# Shaping an antibody against a YmaF family protein

The surface covered by this antibody is a stretch of strands and adjoining loops on a YmaF family protein from Desulfosporosinus, possibly a single domain of it. Exposed isoleucine, valine and tyrosine side chains lie there alongside basic and acidic residues. All structures and outcomes here are computed predictions, with no affinity measurements behind them.

Target sequence: MYYNSDILHVHKYCFPTTFDHGHSHRIIGVSSLGIRRGNTHVHCYRGITTVDNGHVHYYKGETGPAIHLPSGGHIHCYKGITTIEDRHRHAYEGTDYPSCP

Starting antibody Fv: VH: QVQLVQSGAEVKKPGSSVKVSCKASGGTFSDMLISWVRQAPGQGLEWMGWIYPNNGVKNYAQKFQGRVIITADESSNTAYMELNSLKSEDTAVYYCAKNAEYEDSDDGVFRFDFLDIWGQGTMVTVSS VL: DIVLTQTPLSLPVSLGDQASISCRSSQSLLDDYGDNNLHWYLQKPGQSPKLLIYKASNRFSGVPDRFSGSGSGTDFTLKISRVEAEDLGVYFCSQIVRSLRTTFGAGTKLELK

The predicted pose of the binder on its target:
């Protein structure tokens, strides 16, 4: 069971897309606050990728549930596909740990 | 309801730098795409670059690459444009502007487009 | 970068005249969704630019019916059916590419004869 204070947080994320059409992009951003899902929570995310090969892609999604770490704390999985830009798209699958610099 | 309010006019000497601020109110600053556009007296509009405050991703016009630094401070809802190594040709009004966003009905993804909200402009005069 | 060429650069009119402004793009602005990514702004004296028309032909909220946009691909036109005093100023065409880089035409000054 989650209390309001348990979901009043965000996650920074940074991970690459798949390599397609000779390049990849990075998915970088900060998620929404937590959203309760029974005994766990998720986060929404949206944004634009880095500029690579002269373009950006857009993305949005909802993370998987909290994955609790043995050391304490938790992470979430991010999985999806970007919009089609310049006649292609990229997939992504990452977590919010570790983040880019 | 989004408003962009810019810092006041500045007079600068050649070789110096200027940093113009752009404070957003209304909306969610981290989700905005903020562009900078300048206009020399009697001249047209010239796009300089943008920043996406959510993740700090930026893009600069080639002409300004190496001289312009665009930043965002989420704690104050303020974007900044710094232009270095000023020349008399940099005398212009500098605008910040927000790119419009819309949700595409086909995939539900928000995208950015044309510049829909503009700041009032900041006159920067570079004189010897 | 894409170059936008506006003509004329100056357009003297009398109030009530019909006005027509051209914008030509160095590359097609027609995307795969069938949209022409050409936009029009008006900058009145002493003011910031304001959006008039987006995607070649769509009037932005609050823009009067006397403004209409047309064109496809590389050739675009903005028309004002009956010019009013509040329409005086500089008109810019603009486009935004996939990396969200914006370019502008040089502008057309609509001014009284």
């Amino acid at each position: 069971m989650y209390y309001n204070s348990d979901i009043l947080h965000v996650h920074k994320y940074c991970f690459p897309t798949t390599f397609d059409h000779g390049h990849s992009h990075r998915i970088i951003g900060v998620s929404s606050l937590g959203i309760r899902r029974g005994n766990t929570h998720v986060h929404c995310y949206r944004g634009i990728t880095t500029v690579d090969n002269g373009h950006v892609h857009y993305y949005k999604g909802e993370t998987g549930p909290a994955i609790h770490l043995p050391s304490g704390g938790h992470i979430h999985c991010y999985k999806g596909i970007t919009t089609i830009e310049d006649r292609h798209r990229h997939a992504y699958e990452g977590t919010d740990y570790p983040s880019c610099p | 309801q989004v408003q962009l309010v810019q810092s006041g006019a500045e007079v600068k000497k050649p070789g110096s730098s200027v940093k113009v601020s752009c404070k957003a109110s209304g909306g969610t600053f981290s989700d905005m795409l903020i562009s900078w556009v300048r206009q020399a007296p009697g001249q047209g509009l010239e796009w300089m670059g943008w920043i996406y405050p959510n993740n700090g991703v930026k893009n600069y016009a080639q002409k300004f690459q190496g001289r312009v630094i665009i930043t965002a401070d989420e704690s104050s809802n303020t974007a900044y444009m710094e232009l270095n190594s000023l020349k008399s040709e940099d005398t212009a009004v500098y605008y910040c502007a927000k790119n419009a966003e819309y949700e595409d009905s086909d995939d539900g993804v928000f995208r950015f487009d044309f510049l829909d909200i503009w700041g009032q402009g900041t006159m920067v005069t570079v004189s010897s | 970068d894409i170059v936008l060429t506006q003509t004329p650069l100056s357009l003297p009119v009398s109030l009530g005249d019909q006005a027509s402004i051209s914008c030509r793009s160095s590359q097609s602005l027609l995307d795969d969704y069938g949209d022409n990514n050409l936009h029009w702004y008006l900058q009145k004296p002493g003011q910031s630019p304001k959006l008039l028309i987006y995607k070649a032909s769509n009037r932005f909220s609050g823009v009067p019916d006397r403004f209409s946009g047309s064109g496809s691909g590389t050739d675009f036109t903005l028309k004002i059916s009956r010019v009013e005093a509040e329409d005086l100023g500089v008109y810019f065409c603009s486009q935004i590419v996939r990396s969200l880089r914006t370019t502008f035409g040089a502008g057309t000054k609509l001014e009284l004869k």

Numbering runs sequentially along each chain rather than following an antibody scheme. Residues marked heavy or light belong to the antibody.

In the starting model, heavy CDR-H2 lay over target Ile28 and the segment from Gly47 to Val51. Heavy CDR-H3 covered target Tyr58, Lys60 and Thr83 and formed salt bridges with Arg46 and Glu85. The light chain met target His55, Val56, Asp86 and Arg87. A script chose the changes, and each candidate was built on and compared with the incumbent, the best design so far.

## 1. Heavy Asn54Ile + heavy Asn55Phe

This candidate underperformed the starting design in silico by a wide margin. In CDR-H2, heavy Asn54 had only grazed the target, while heavy Asn55 had hydrogen-bonded to the backbone of target Ile28 and Ile48. The replacements are bulkier and lack polar side-chain groups, so crowding is plausible. No reliable pose emerged, however, and neither change can be singled out.

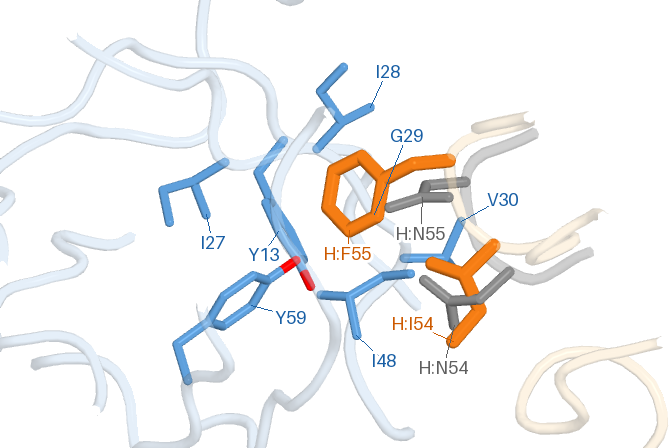
Heavy Asn54Ile + heavy Asn55Phe laid onto the earlier pose near target Ile28, Gly29, Val30 and Ile48, with old side chains gray, new ones orange and target residues blue. In every panel, a dashed line is a polar contact in that particular model; a bond that most other predictions lack is treated as absent in the text.

## 2. Heavy Phe110Asp

The predicted effect was neutral, and the incumbent stayed. Heavy Phe110, in CDR-H3, had packed against target Arg46. Aspartate kept that contact and added a salt bridge, which may simply have offset the loss of the ring.

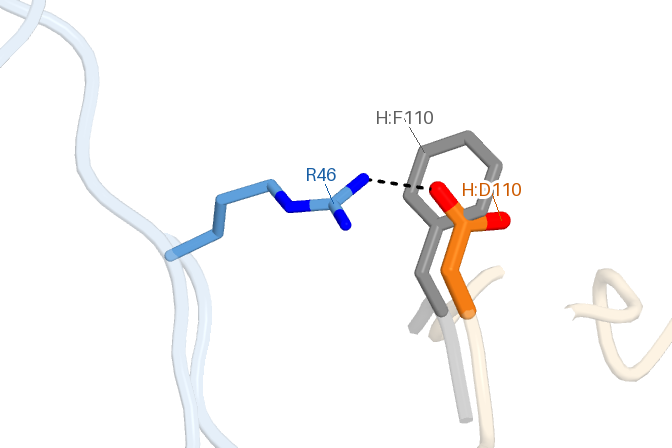
Heavy Phe110Asp beside target Arg46.

## 3. Heavy Tyr52Phe + light Asp32Gln

The predicted effect was strongly negative. Heavy Tyr52 had rested on target Gly47 and Ile48, and light Asp32, in CDR-L1, had formed a salt bridge with target Arg87. The changes removed a hydroxyl and a negative charge. Either could have mattered, but the model gave no trustworthy pose to examine.

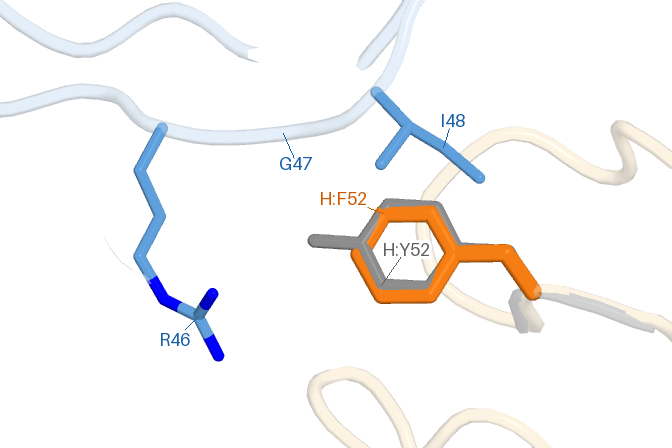
Heavy Tyr52Phe near target Arg46, Gly47 and Ile48.

## 4. Heavy Val109Phe

This candidate outperformed the incumbent in silico and replaced it. Heavy Val109 had packed on target Tyr58, Lys60 and Thr83. Phenylalanine kept those contacts and reached Tyr59, while neighboring heavy Phe110 gained contact with target Gly47, Ile48 and Tyr58. The larger ring probably filled the space over the strand better and helped seat CDR-H3.

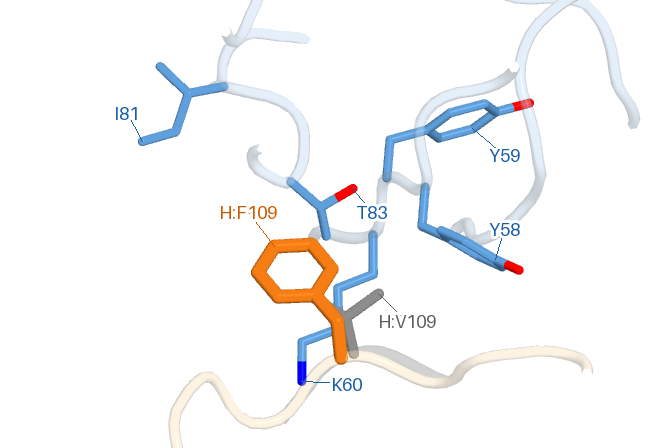
Heavy Val109Phe among target Tyr58, Tyr59, Lys60, Ile81 and Thr83.

## 5. Heavy Tyr52His + light Leu100Ser

The pair underperformed badly in silico. Heavy His52 still touched target Ile48 but lost Gly47. In CDR-L3, light Ser100 gave up the leucine's packing on target Val56, and light Arg98 lost a backbone hydrogen bond to that same residue. CDR-H3 also shed contacts with target Ile48 and Thr83. Smaller, more polar side chains seem to have left nonpolar surface poorly covered, although their shares of the loss are unknown.

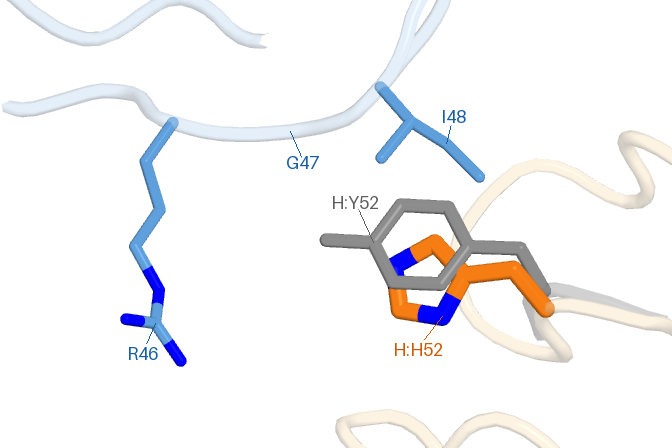
Heavy Tyr52His beside target Arg46, Gly47 and Ile48.

## 6. Heavy Asn59Asp + light Ser99Arg

Predicted binding was essentially unchanged, so neither change was kept. Heavy position 59 lost its packing on target Val51, while light Arg99 reached Val51 and Gly54, which serine had merely brushed. Light Arg98 and Leu100 lost their contacts with target Val56. Gains and losses may have canceled.

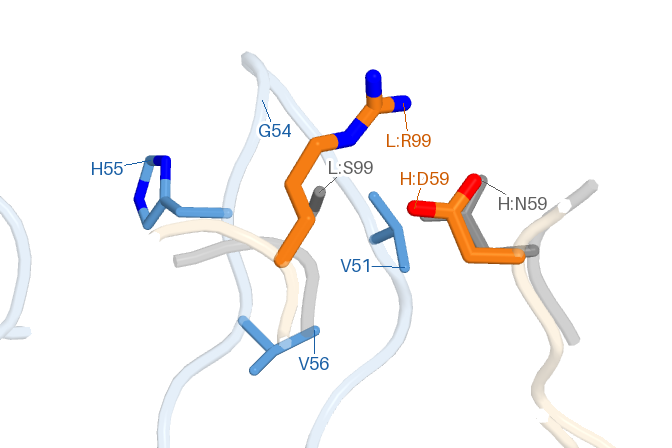
Light Ser99Arg + heavy Asn59Asp around target Val51, Gly54, His55 and Val56.

## 7. Heavy Phe109Glu

The predicted effect was negative. Glutamate retained only target Thr83, giving up the ring's packing on Tyr58, Tyr59 and Lys60, and heavy Phe110 lost target Ile48. No salt bridge formed with the nearby target lysine. Together with the valine comparison, this suggests that the position benefits from a broad hydrophobic side chain.

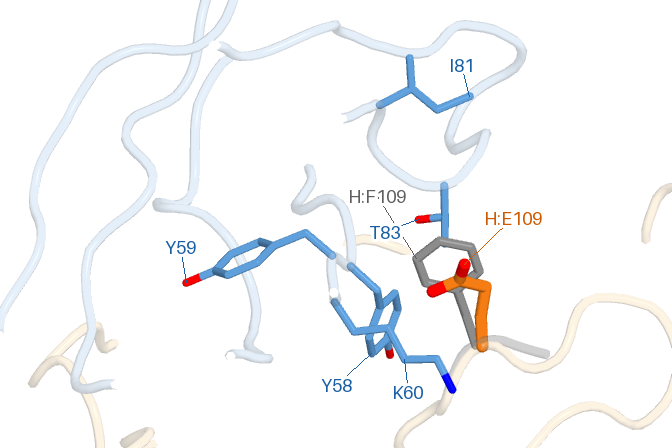
Heavy Phe109Glu near target Tyr58, Tyr59, Lys60 and Thr83.

## 8. Heavy Asn54Phe + light Ser99Asp

This candidate heavily underperformed the incumbent in silico. Both new side chains only skimmed the target, as the old ones had. Heavy Asp31 gained a salt bridge with target Arg46, but heavy Phe110 lost target Ile48 and heavy Arg111 lost target Thr83. These shifts do not readily explain so large a drop. Both candidates with a hydrophobic residue at heavy 54 had fared very poorly, though each carried a second change.

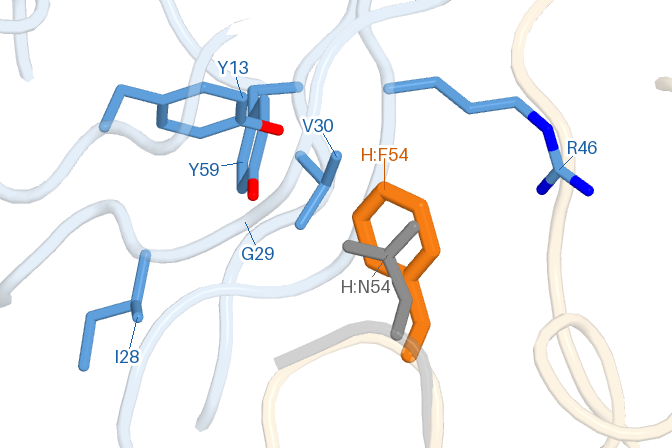
Heavy Asn54Phe near target Tyr13, Gly29, Val30, Arg46 and Tyr59.

## 9. Heavy Asp107Glu + light Leu100Phe

In silico, the candidate underperformed. Heavy Glu107, longer than the barely engaged aspartate, formed a salt bridge with target Arg89. Light Phe100 kept target Val56 and added Tyr58 and Glu85. Meanwhile, heavy Phe109 lost target Tyr58, heavy Phe110 lost target Ile48, and light Arg98 lost target His55. The new contacts may have come at the expense of more useful ones.

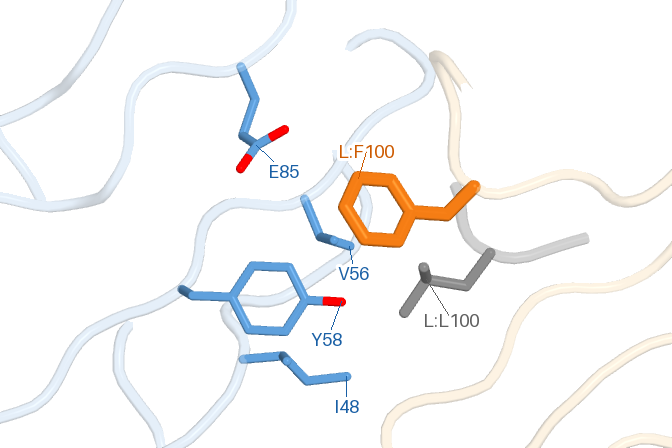
Light Leu100Phe among target Ile48, Val56, Tyr58 and Glu85.

## 10. Light Ser99Pro

This change made no appreciable difference in silico and was dropped. Proline packed on target Gly54 and His55 where serine had hardly touched. However, light Arg98 lost its backbone hydrogen bond to target Val56, and heavy-chain packing on target Val51 and Ile48 thinned. The rigid ring may have traded one fit for another.

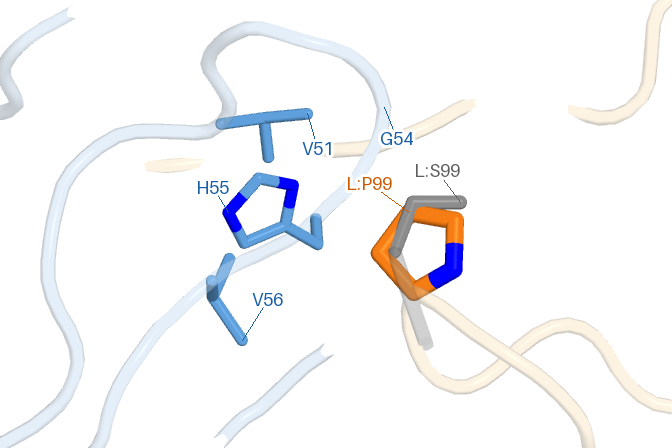
Light Ser99Pro beside target Val51, Gly54, His55 and Val56.

## 11. Heavy Val57Ala

Here the predicted effect was negative. Heavy Val57, in CDR-H2, had packed on target Thr50, whereas alanine only grazed Thr49. Heavy Arg111 also lost its salt bridge with target Glu85. A lone methyl group was probably too small to support this edge of the interface.

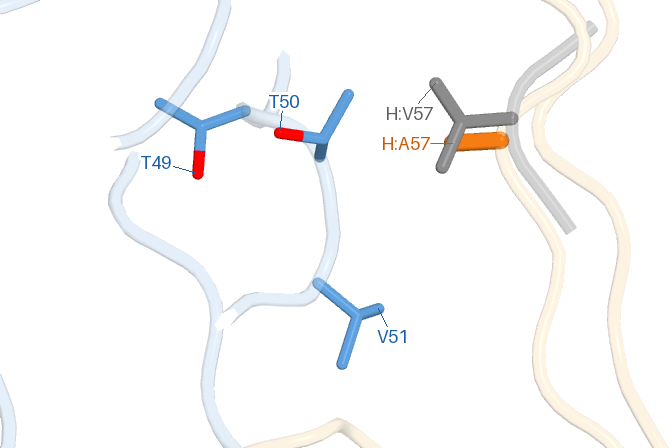
Heavy Val57Ala near target Thr49, Thr50 and Val51.

## 12. Heavy Asn54Gln + heavy Val57Ile

The predicted effect was positive, and this candidate became the incumbent. Heavy Gln54 hydrogen-bonded to the backbone of target Arg46, which asparagine had only approached. Heavy Ile57 preserved the packing on target Thr50, while heavy Asn55 lost its hydrogen bond to target Ile48. A longer amide plausibly suits exposed backbone, but the gain belongs to the pair.

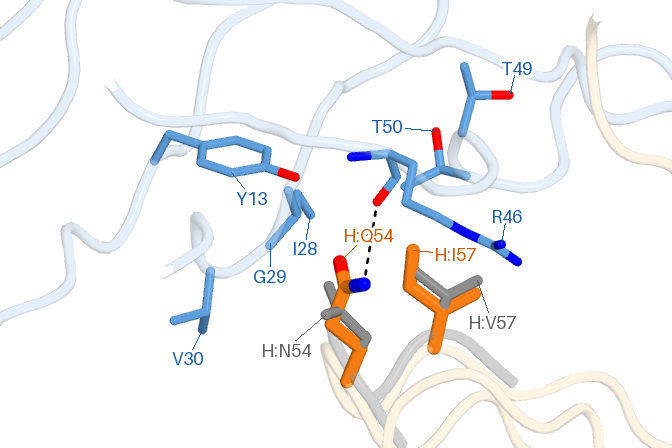
Heavy Asn54Gln + heavy Val57Ile near target Ile28, Val30, Arg46 and Thr50.

## 13. Heavy Phe110Tyr + light Ser99Asp

The incumbent outperformed this candidate in silico. Heavy Tyr110 held on to target Arg46 but lost the phenylalanine's packing on Gly47, Ile48 and Tyr58. Light Asp99 remained marginal. Heavy Arg111 lost target Thr83 and Glu85, although heavy Asp31 gained a salt bridge with target Arg46. The added hydroxyl may have fitted poorly in the more enclosed site that heavy 110 now occupied, but the light-chain change could also have contributed.

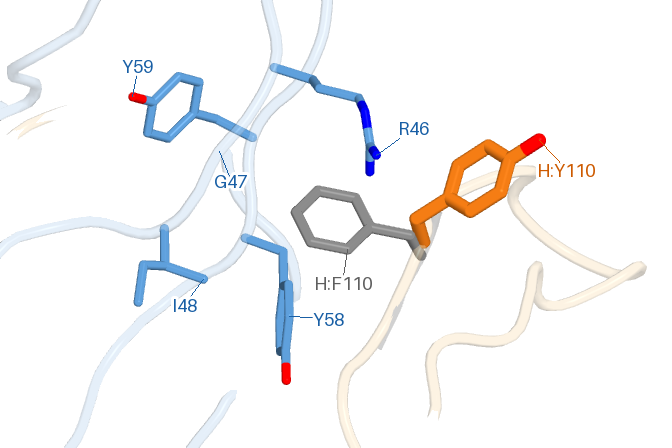
Heavy Phe110Tyr among target Arg46, Gly47, Ile48 and Tyr58.

## 14. Heavy Asn55Gly + light Arg98Lys

This pair outperformed the incumbent in silico, and both changes were carried forward. Glycine gave up heavy Asn55's packing and hydrogen bond with target Ile28, and heavy Ile57 lost target Thr50. Light Lys98 kept the arginine's packing on target His55 and Asp86 and its backbone hydrogen bond to Val56. It also restored a salt bridge with Asp86, present at the start but missing in the incumbent. Better charge pairing, a more flexible CDR-H2, or both could account for the gain.

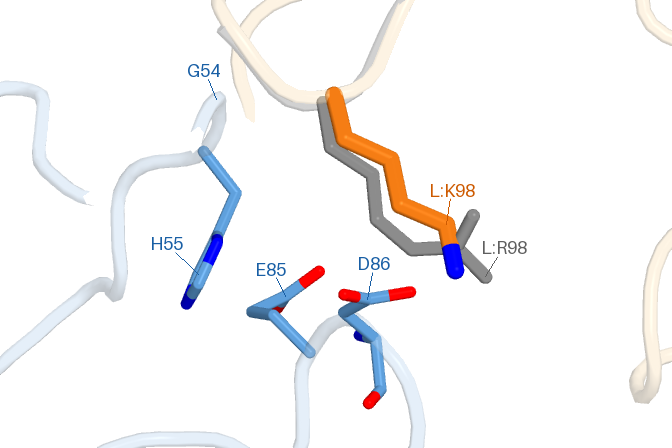
Light Arg98Lys beside target His55, Glu85 and Asp86.

## 15. Heavy Ile57Pro + heavy Phe110Tyr

The predicted effect of these changes was negative. Heavy Pro57 packed on target Ile48, Thr49 and Thr50, which isoleucine had by now only brushed, and light Ser99 gained target Val51. Heavy Tyr110, however, lost the phenylalanine's packing and merely grazed target Arg46 and Tyr58. This second loss of packing casts suspicion on tyrosine, although it was never tested alone and proline may have strained CDR-H2.

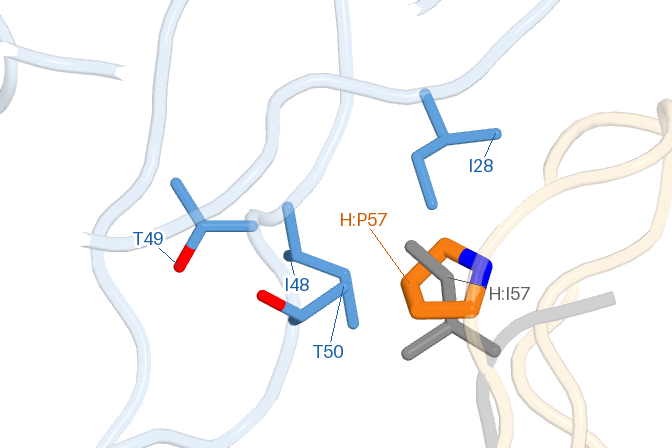
Heavy Ile57Pro near target Ile28, Ile48, Thr49 and Thr50.

## The final design

The best design overall was candidate 14, carrying heavy Asn54Gln + Asn55Gly + Val57Ile + Val109Phe and light Arg98Lys. It far outperformed the start in silico, and its interface was modeled with confidence. In that model, heavy Gln54 hydrogen-bonded to the backbone of target Val30 instead of Arg46.

Final sequence: VH: QVQLVQSGAEVKKPGSSVKVSCKASGGTFSDMLISWVRQAPGQGLEWMGWIYPQGGIKNYAQKFQGRVIITADESSNTAYMELNSLKSEDTAVYYCAKNAEYEDSDDGFFRFDFLDIWGQGTMVTVSS VL: DIVLTQTPLSLPVSLGDQASISCRSSQSLLDDYGDNNLHWYLQKPGQSPKLLIYKASNRFSGVPDRFSGSGSGTDFTLKISRVEAEDLGVYFCSQIVKSLRTTFGAGTKLELK

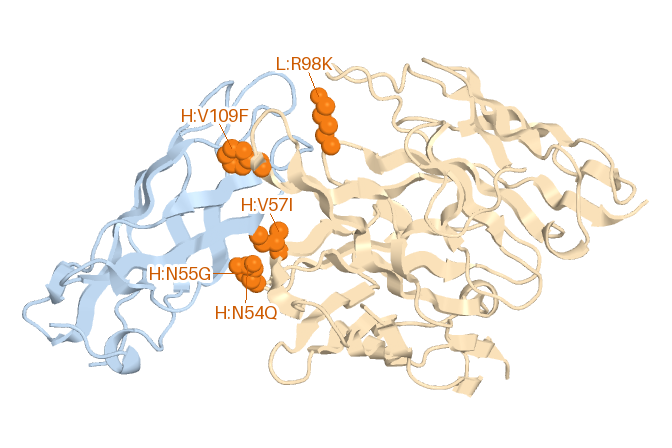
The final complex, with the target pale blue, the antibody pale orange and side chains that differ from the start as orange spheres.

## What this target wants from a binder

The predictions favor aromatic coverage of target Ile48 and the strand from Tyr58 to Lys60, supplied by heavy Trp50, Tyr52, Phe109, Phe110 and Phe112. Phenylalanine at heavy 109 has the clearest support, since that change was isolated. Heavy Gly108 and Phe112 add backbone hydrogen bonds to the same strand, and light Leu100 covers target Val56.

Around this core, the models favor complementary charges: heavy Glu101 opposite target Arg46, heavy Arg111 opposite target Glu85, and light Lys98 opposite target Asp86. In CDR-H2 they favor a long amide at 54, glycine at 55 and a branched hydrophobic residue at 57, though the final choices all arrived in pairs.

The predictions argue against glutamate at heavy 109 and alanine at heavy 57. More tentatively, because the changes were paired, they disfavor hydrophobic bulk at heavy 54 and 55, replacing heavy Tyr52 or light Leu100, tyrosine at heavy 110 and aspartate at light 99. Extra salt bridges brought no predicted gain when packing on target Ile48 or Tyr58 was lost alongside them.